Biochemist: What is the target, and where does the binder sit?

Structural biologist: It is a GST N-terminal domain-containing protein from the nematode Panagrolaimus, possibly just one domain of it. The binder, a nanobody, covers a short helix and the neighbouring strands and loops. All structures and binding outcomes here are computed, not measured.

Biochemist: Here are the sequences, each numbered sequentially rather than by an antibody scheme.

Target: MPEYELLYLHLGIRATPIRLMLTYLGIPFKDTTFDRKKEWPLLKPSLPFGHCPVLVIDKTTKIAQTVAIMHFLAKEHGLEPEGNLNQAFAEMFAHQCQDAFMAIRPWIRII

Starting nanobody: QVQLQESGGGLVQAGGSLRLSCAASGRGLRVENMAWFRQTPGKEREFVAAIAISSGKTLYADSVKGRLTISRGNAKNTVSLQMNVLKPDDTAVYYCAAAATDGTFLKTYWGQGTQVTVSS

Backbone model:
């Protein structure tokens, strides 16, 4: 089983679906968080798009973007529905959920 | 055990220049990023500049753009900060930081700091 490390900001919410998914599946992971002011600027230059969340696989491979990370985990760990159309619906709903998170804006507009 | 060693601090007149250096060392250390932060007494530590070791990609605080330049040093896991046109407001303890693994997961490491004093 791959080693997973999840990189995200301390107290940030956009990694929550990934954390819930890993926990629900019983998949061990390192939850590595960084302070937005004191630590995060140190990391930005090496992240795929300068943003988090980032999933690190086997200490080397980085995947960014919440829905992409969730899709990878679903496929790797048996949560994808059967058939291309059902997989497209699942991705459609995942993107819609992500859009809803962004539309609920207590602190998201800071990003 | 990972250690960061800063050097190059000191006293300089306003308008002058300094070059700070930092080397990260440790058994099995793989450094992804290095950065400089600075702190004046009574204030929070603030970001100055960062660099990704493998790519050389940089990030700067707005307050230092055009005057301070971070670059990779000649030795492995070494960075420098070229500080030009220094102002009294640049007076601070400058800390080196690294994001690295020592055979485990990614961690942040800090140096002891080097004093930079800019006199008018």
């Amino acid at each position: 089983m791959p080693e997973y490390e999840l990189l995200y900001l301390h107290l940030g919410i956009r990694a929550t679906p990934i954390r819930l998914m890993l926990t629900y599946l019983g998949i061990p992971f390192k939850d590595t968080t960084f302070d937005r002011k004191k630590e995060w600027p140190l990391l930005k230059p090496s992240l795929p798009f300068g943003h988090c969340p980032v999933l690190v696989i086997d200490k080397t491979t980085k995947i960014a973007q919440t829905v992409a990370i969730m899709h990878f985990l679903a496929k790797e760990h048996g949560l994808e529905p059967e058939g291309n159309l059902n997989q497209a619906f699942a991705e459609m709903f995942a993107h819609q959920c992500q859009d809803a998170f962004m539309a609920i804006r207590p602190w998201i507009r800071i990003i | 055990q990972v250690q960061l060693q800063e050097s190059g601090g000191g006293l300089v007149q306003a308008g002058g220049s300094l070059r700070l250096s930092c080397a990260a060392s440790g058994r099995g250390l793989r450094v992804e990023n290095m950065a400089w932060f600075r702190q004046t007494p009574g204030k929070e530590r603030e970001f100055v500049a960062a660099i990704a070791i493998s790519s050389g990609k940089t990030l700067y605080a707005d307050s230092v753009k055009g005057r301070l330049t971070i670059s990779r040093g000649n030795a492995k896991n070494t960075v420098s900060l070229q500080m030009n046109v220094l102002k009294p407001d640049d007076t601070a303890v400058y800390y080196c930081a690294a994001a690295a693994t020592d055979g485990t997961f990614l961690k942040t490491y800090w140096g002891q700091g080097t004093q930079v004093t800019v006199s008018s």

In the first trial, should Ala35Pro/Ala98Ser be considered a gain-of-binding variant?

Structural biologist: No, it is predicted to lose binding heavily. Binder Ala35 rests against target Leu42, which Ala98 only grazes, and the variant has no reliable docked position. Proline may distort the nanobody's strand, though the serine could contribute. The start remains the working design.

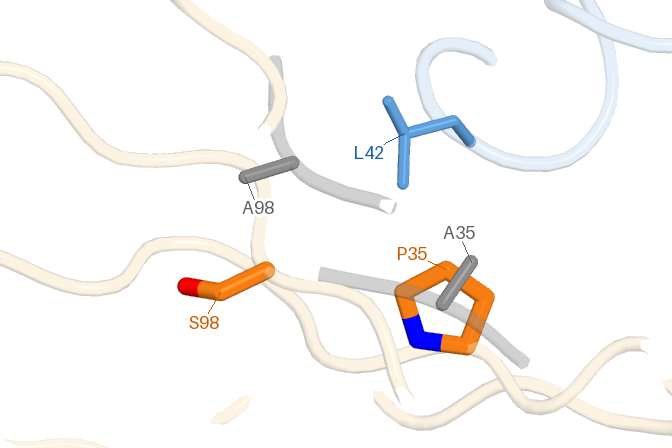
Ala35Pro/Ala98Ser near target Leu42, with old side chains gray, new ones orange and target residues blue. These views use one predicted model apiece and draw its polar contacts as dashes; the text follows the consensus of the predictions, so the two can differ.

Biochemist: Say whether Asn33Ser/Leu106Tyr raises predicted binding.

Structural biologist: It does, and becomes the working design. In CDR1, Ser33 keeps asparagine's contact and backbone hydrogen bond with target Leu42, but drops the bond to Ser46. In CDR3, Tyr106 retains leucine's backbone hydrogen bond to target Glu5 and its contact with Leu7. It leaves Phe34 but lies against Glu5, Leu43 and Val56 and hydrogen-bonds to Lys62. A ring with a polar tip plausibly suits this mixed surface, though neither mutation is tested alone.

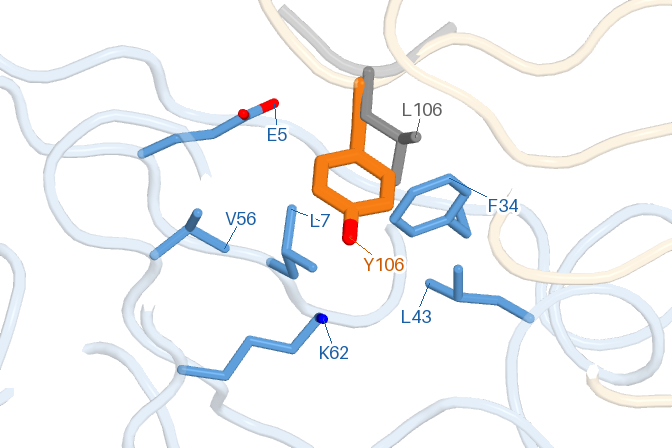
Leu106Tyr with target Glu5, Leu7, Phe34, Leu43, Val56 and Lys62.

Biochemist: Any binding benefit from Ser33Leu/Ser55Val?

Structural biologist: None. It's a major predicted liability. Binder Ser33 sits against target Leu42, while Ser55 in CDR2 just brushes Pro45. The variant finds no convincing placement, so I can only suspect that leucine crowds the helix.

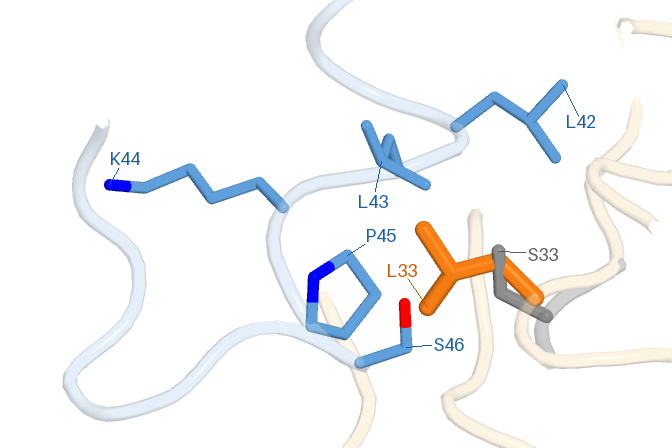
Ser33Leu overlaid on the earlier design's pose, beside target Leu42 through Ser46.

Biochemist: With Ala98Glu/Tyr106Arg, is binding tightened or loosened?

Structural biologist: Loosened, by the look of the model. Binder position 98 still only grazes target Leu42. Arg106 forms a salt bridge with target Glu5 and keeps Leu7, but gives up tyrosine's backbone hydrogen bond and its contacts with Leu43, Val56 and Lys62. Binder Phe37 and Ala97 also leave Leu42. The charge pair apparently cannot repay those losses.

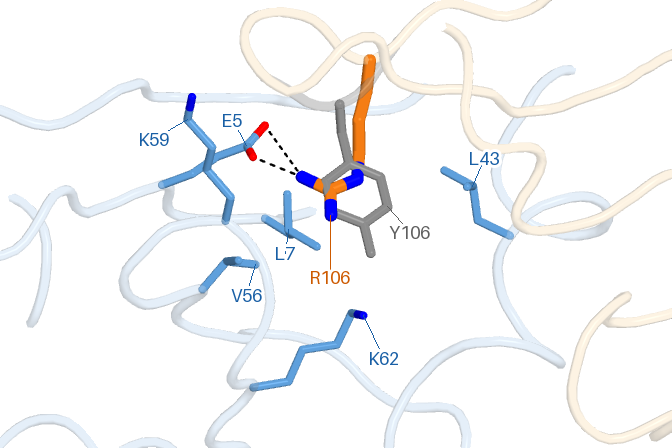
Tyr106Arg with target Glu5, Leu7, Leu43, Val56, Lys59 and Lys62.

Biochemist: Can you tell me whether Glu32Asp/Ala99Val improves or worsens binding?

Structural biologist: It improves predicted binding, and both mutations join the working design. Binder Asp32 preserves the salt bridge to target Lys62 with a shorter side chain. Where Ala99 reaches only target Leu42, valine also meets Phe34 and Leu43, probably filling a hydrophobic hollow. Binder Glu44 gains a salt bridge to target Lys37 while some other contacts lapse, so the credit is hard to assign.

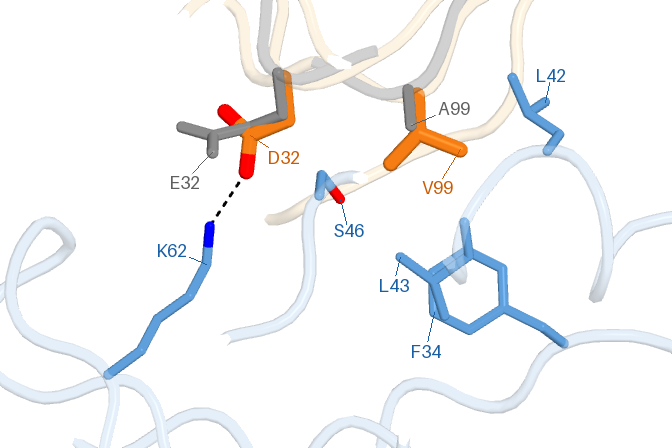
Glu32Asp/Ala99Val with target Phe34, Leu42, Leu43, Ser46 and Lys62.

Biochemist: Does Ser55Ala/Thr108Ser give better affinity than the working design has?

Structural biologist: No, about equal predicted affinity, so neither is kept. Binder position 55 makes no lasting contact either way. Ser108 loses threonine's snug fit against target Glu39 but keeps the hydrogen bond, suggesting that the hydroxyl matters more than the methyl.

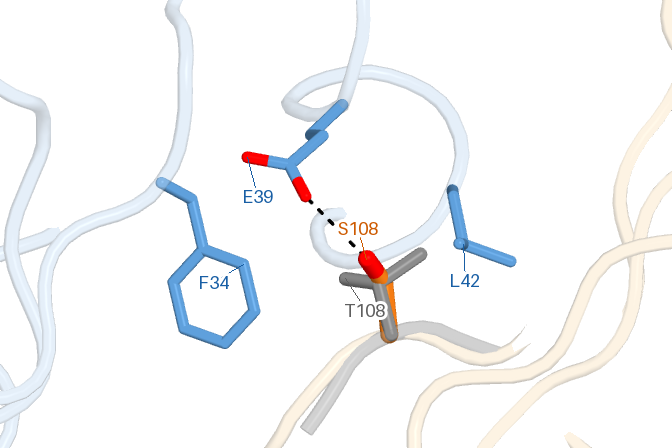
Thr108Ser with target Phe34, Glu39 and Leu42.

Biochemist: Should Ser33Arg/Leu59Ala count as a gain-of-binding variant?

Structural biologist: No, the predicted loss is large, and no trustworthy complex emerges. Arginine puts a long, charged side chain where binder Ser33 meets target Leu42. Alanine shortens binder Leu59, which leans on target Pro41 and Lys44. Either crowding or lost contact could be responsible.

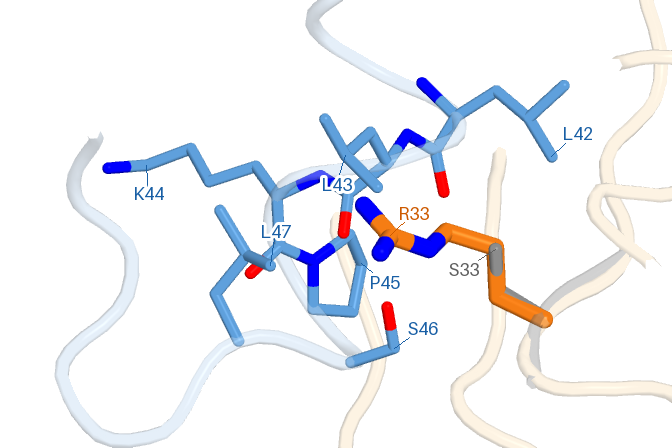
Ser33Arg overlaid on the earlier design's pose, beside target Leu42 through Leu47.

Biochemist: Say whether Thr101Leu/Phe105Trp raises binding.

Structural biologist: In the prediction it does, and this becomes the working design. Binder Thr101 has no stable partner, whereas leucine lies against target Lys59, whose long side chain offers a greasy surface. Trp105 covers target Glu3, Glu5 and Lys30 just as phenylalanine does, perhaps more fully. Binder Thr104 also gains a backbone hydrogen bond to Lys59. Either mutation, or both, may supply the gain.

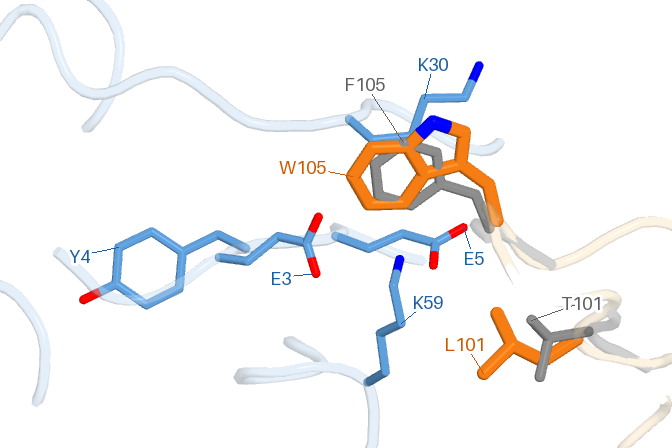
Thr101Leu/Phe105Trp with target Glu3, Tyr4, Glu5, Lys30 and Lys59.

Biochemist: Any binding benefit from Val99Ile/Thr108Leu?

Structural biologist: None; it is a modelled liability. Binder Ile99 reaches the same target residues as valine: Phe34, Leu42 and Leu43. Leu108 touches target Glu39 and Leu42 but cannot make threonine's hydrogen bond to Glu39, and binder Ser33 loses its close fit with Leu42. The missing bond or the extra bulk may explain it.

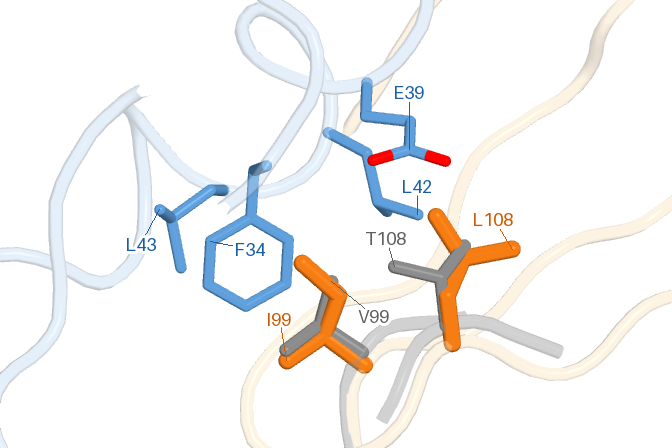
Val99Ile/Thr108Leu with target Phe34, Glu39, Leu42 and Leu43.

Biochemist: With Asp32Ala/Trp105Phe, is binding tightened or loosened?

Structural biologist: Greatly loosened, going by the prediction. Binder Ala32 loses the salt bridge to target Lys62 and merely skims Ser46. Phe105 keeps tryptophan's partners, while binder Gly103 replaces Thr104 in bonding to target Lys59. Since phenylalanine serves in earlier working designs, I suspect the salt bridge most, though it isn't isolated.

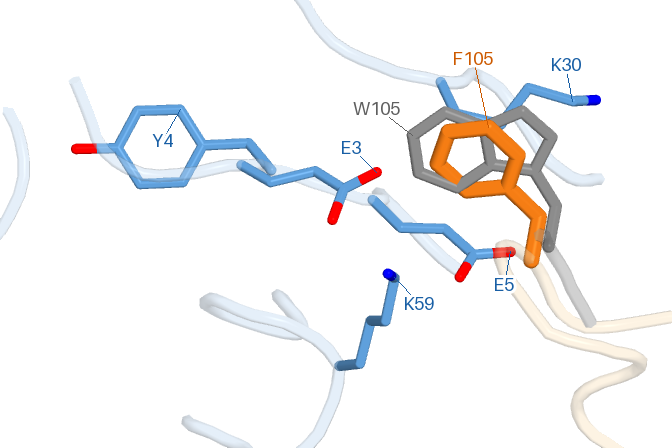
Trp105Phe with target Glu3, Tyr4, Glu5, Lys30 and Lys59.

Biochemist: Does Arg30Lys/Trp105Asp improve or worsen binding?

Structural biologist: It worsens predicted binding sharply, leaving the docking uncertain. Binder Arg30 hydrogen-bonds to the backbone of target Lys59, which lysine may not reproduce. Asp105 replaces a broad ring with a negative charge where target Glu3 and Glu5 lie, so repulsion is plausible.

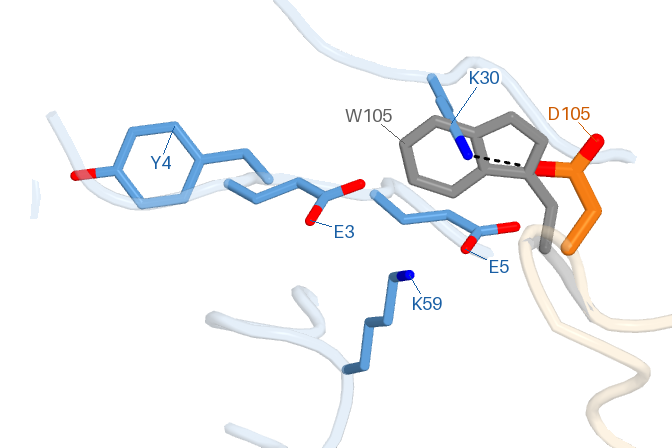
Trp105Asp with target Glu3, Tyr4, Glu5, Lys30 and Lys59.

Biochemist: Does Asp32Gly/Trp105Asn give better affinity than the working design?

Structural biologist: No, much poorer predicted affinity. Binder Gly32 cannot pair with target Lys62, and Asn105 makes only glancing contact with target Glu5, Lys30 and Thr32. Binder Ala52 and Leu59 also slip from target Ser46 and Lys44, respectively. Removing both the charge and the ring seems to weaken the wider interface.

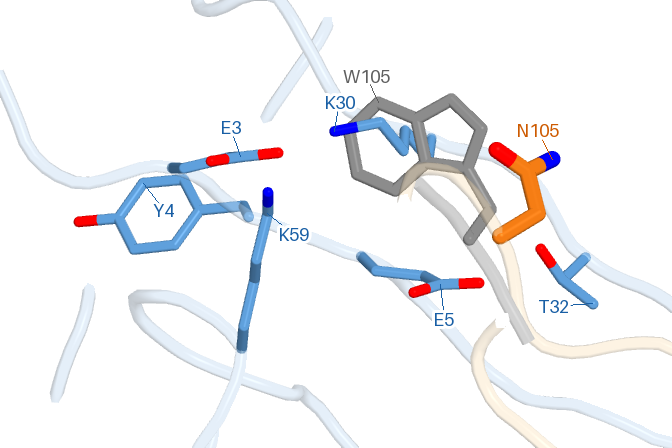
Trp105Asn with target Glu3, Tyr4, Glu5, Lys30, Thr32 and Lys59.

Biochemist: Should Trp105Tyr/Thr108Asn be considered a gain-of-binding variant?

Structural biologist: No, it is expected to lose a great deal of binding. Binder Tyr105 keeps target Glu5 and Lys30 but misses Glu3. Asn108 still hydrogen-bonds to target Glu39, but now rests against Phe34 instead. Binder Ser33 eases off target Leu42, and Thr104 loses its bond to Lys59. These modest shifts don't fully explain so large a drop.

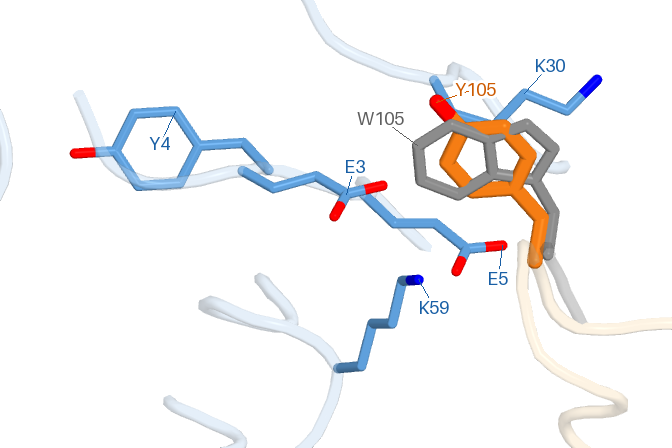
Trp105Tyr with target Glu3, Tyr4, Glu5, Lys30 and Lys59.

Biochemist: Say whether Tyr106Ser/Thr108Arg raises binding.

Structural biologist: It doesn't; it lowers it in the model. Binder Ser106 keeps the backbone hydrogen bond to target Glu5 and adds another, but abandons Leu7 and Val56. Arg108 turns threonine's hydrogen bond with target Glu39 into a salt bridge, touches Phe34 and bonds to the Thr33 backbone. The new polar contacts seemingly fail to replace the ring's hydrophobic ones.

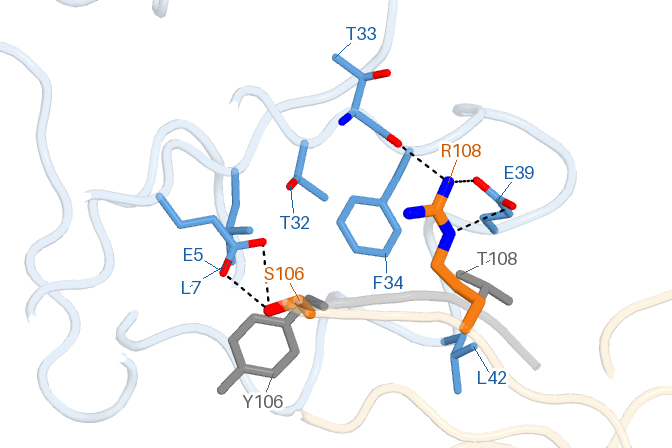
Tyr106Ser/Thr108Arg with target Glu5, Leu7, Thr32, Thr33, Phe34, Glu39 and Leu42.

Biochemist: Any binding benefit from Ala52Arg/Tyr106Asp?

Structural biologist: None. It's a severe predicted liability, with no dependable binding mode. Binder Ala52 fits against target Pro45 and Ser46, where arginine may lack room. Asp106 would put a negative charge near target Glu5 and leave Leu7 and Val56 uncovered. Either could be enough.

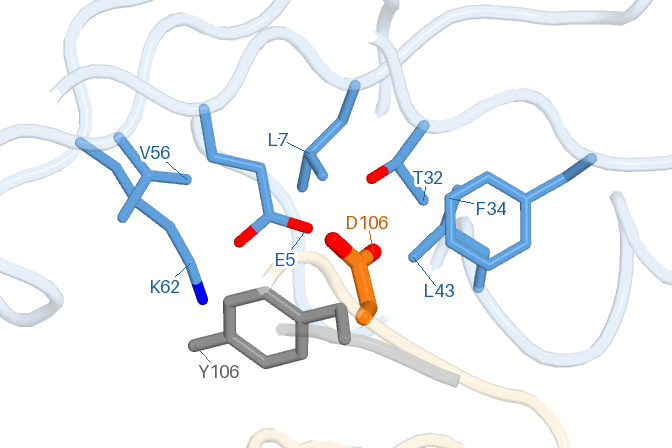
Tyr106Asp overlaid on the earlier design's pose, with target Glu5, Leu7, Thr32, Phe34, Leu43, Val56 and Lys62.

Biochemist: With Lys57Leu/Ala97Val, is binding tightened or loosened?

Structural biologist: Much loosened, by the look of the prediction, which settles on no credible arrangement. Binder Lys57 and Ala97 only brush target Pro45 and Leu42, respectively, so the contacts don't explain it.

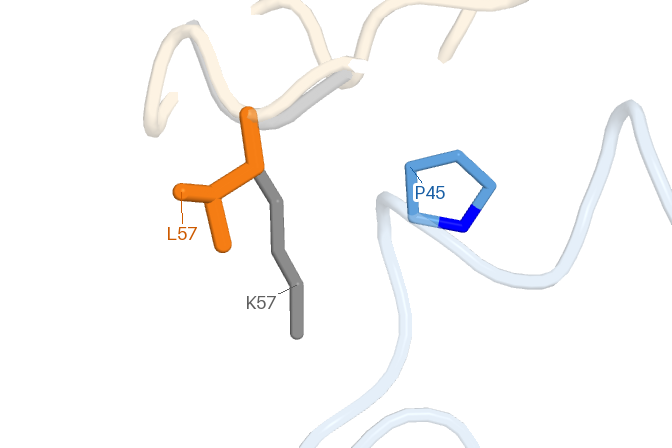
Lys57Leu overlaid on the earlier design's pose, beside target Pro45.

Biochemist: Which design comes out best overall?

Structural biologist: The one carrying Glu32Asp/Asn33Ser/Ala99Val/Thr101Leu/Phe105Trp/Leu106Tyr. It is predicted to bind far better than the start, with a confidently modelled interface.

Final nanobody: QVQLQESGGGLVQAGGSLRLSCAASGRGLRVDSMAWFRQTPGKEREFVAAIAISSGKTLYADSVKGRLTISRGNAKNTVSLQMNVLKPDDTAVYYCAAVALDGTWYKTYWGQGTQVTVSS

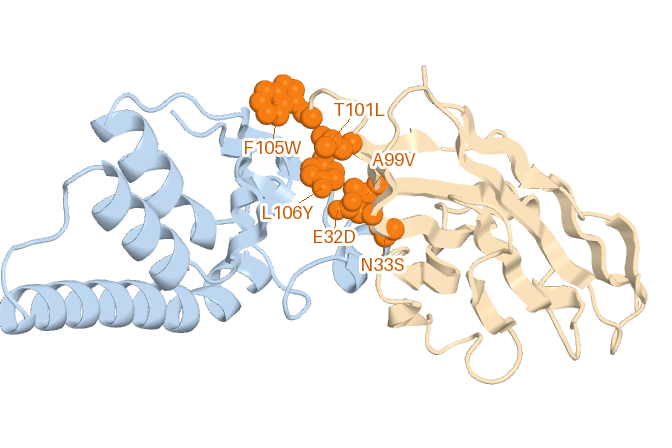
The whole final complex, with the target pale blue, the binder pale orange and side chains that differ from the start as orange spheres.

Biochemist: So what does this target want from a binder?

Structural biologist: The predictions favor a close, largely hydrophobic fit around the target's helix. Small binder residues, Ser33, Ala35, Ala50 and Ala52, meet target Leu42, Pro45 and Ser46, flanked by binder Phe37, Phe47 and Leu59. Binder Val99 sits among target Phe34, Leu42 and Leu43. On the strands, they favor large rings: tryptophan at 105 over target Glu3, Glu5 and Lys30, and tyrosine at 106 over Leu7 and Val56, its backbone bonded to Glu5.

Around these, they favor an acid at binder position 32 for target Lys62 and a small hydroxyl side chain at 108 for Glu39. Target Lys59 takes binder Leu101 alongside hydrogen bonds from Arg30 and Thr104.

Because the mutations come in pairs, each individual preference is an inference. Still, the predictions argue against bulk at 33 or 52, proline at 35, losing the acid at 32, and trading the rings at 105 and 106 for small polar or charged side chains.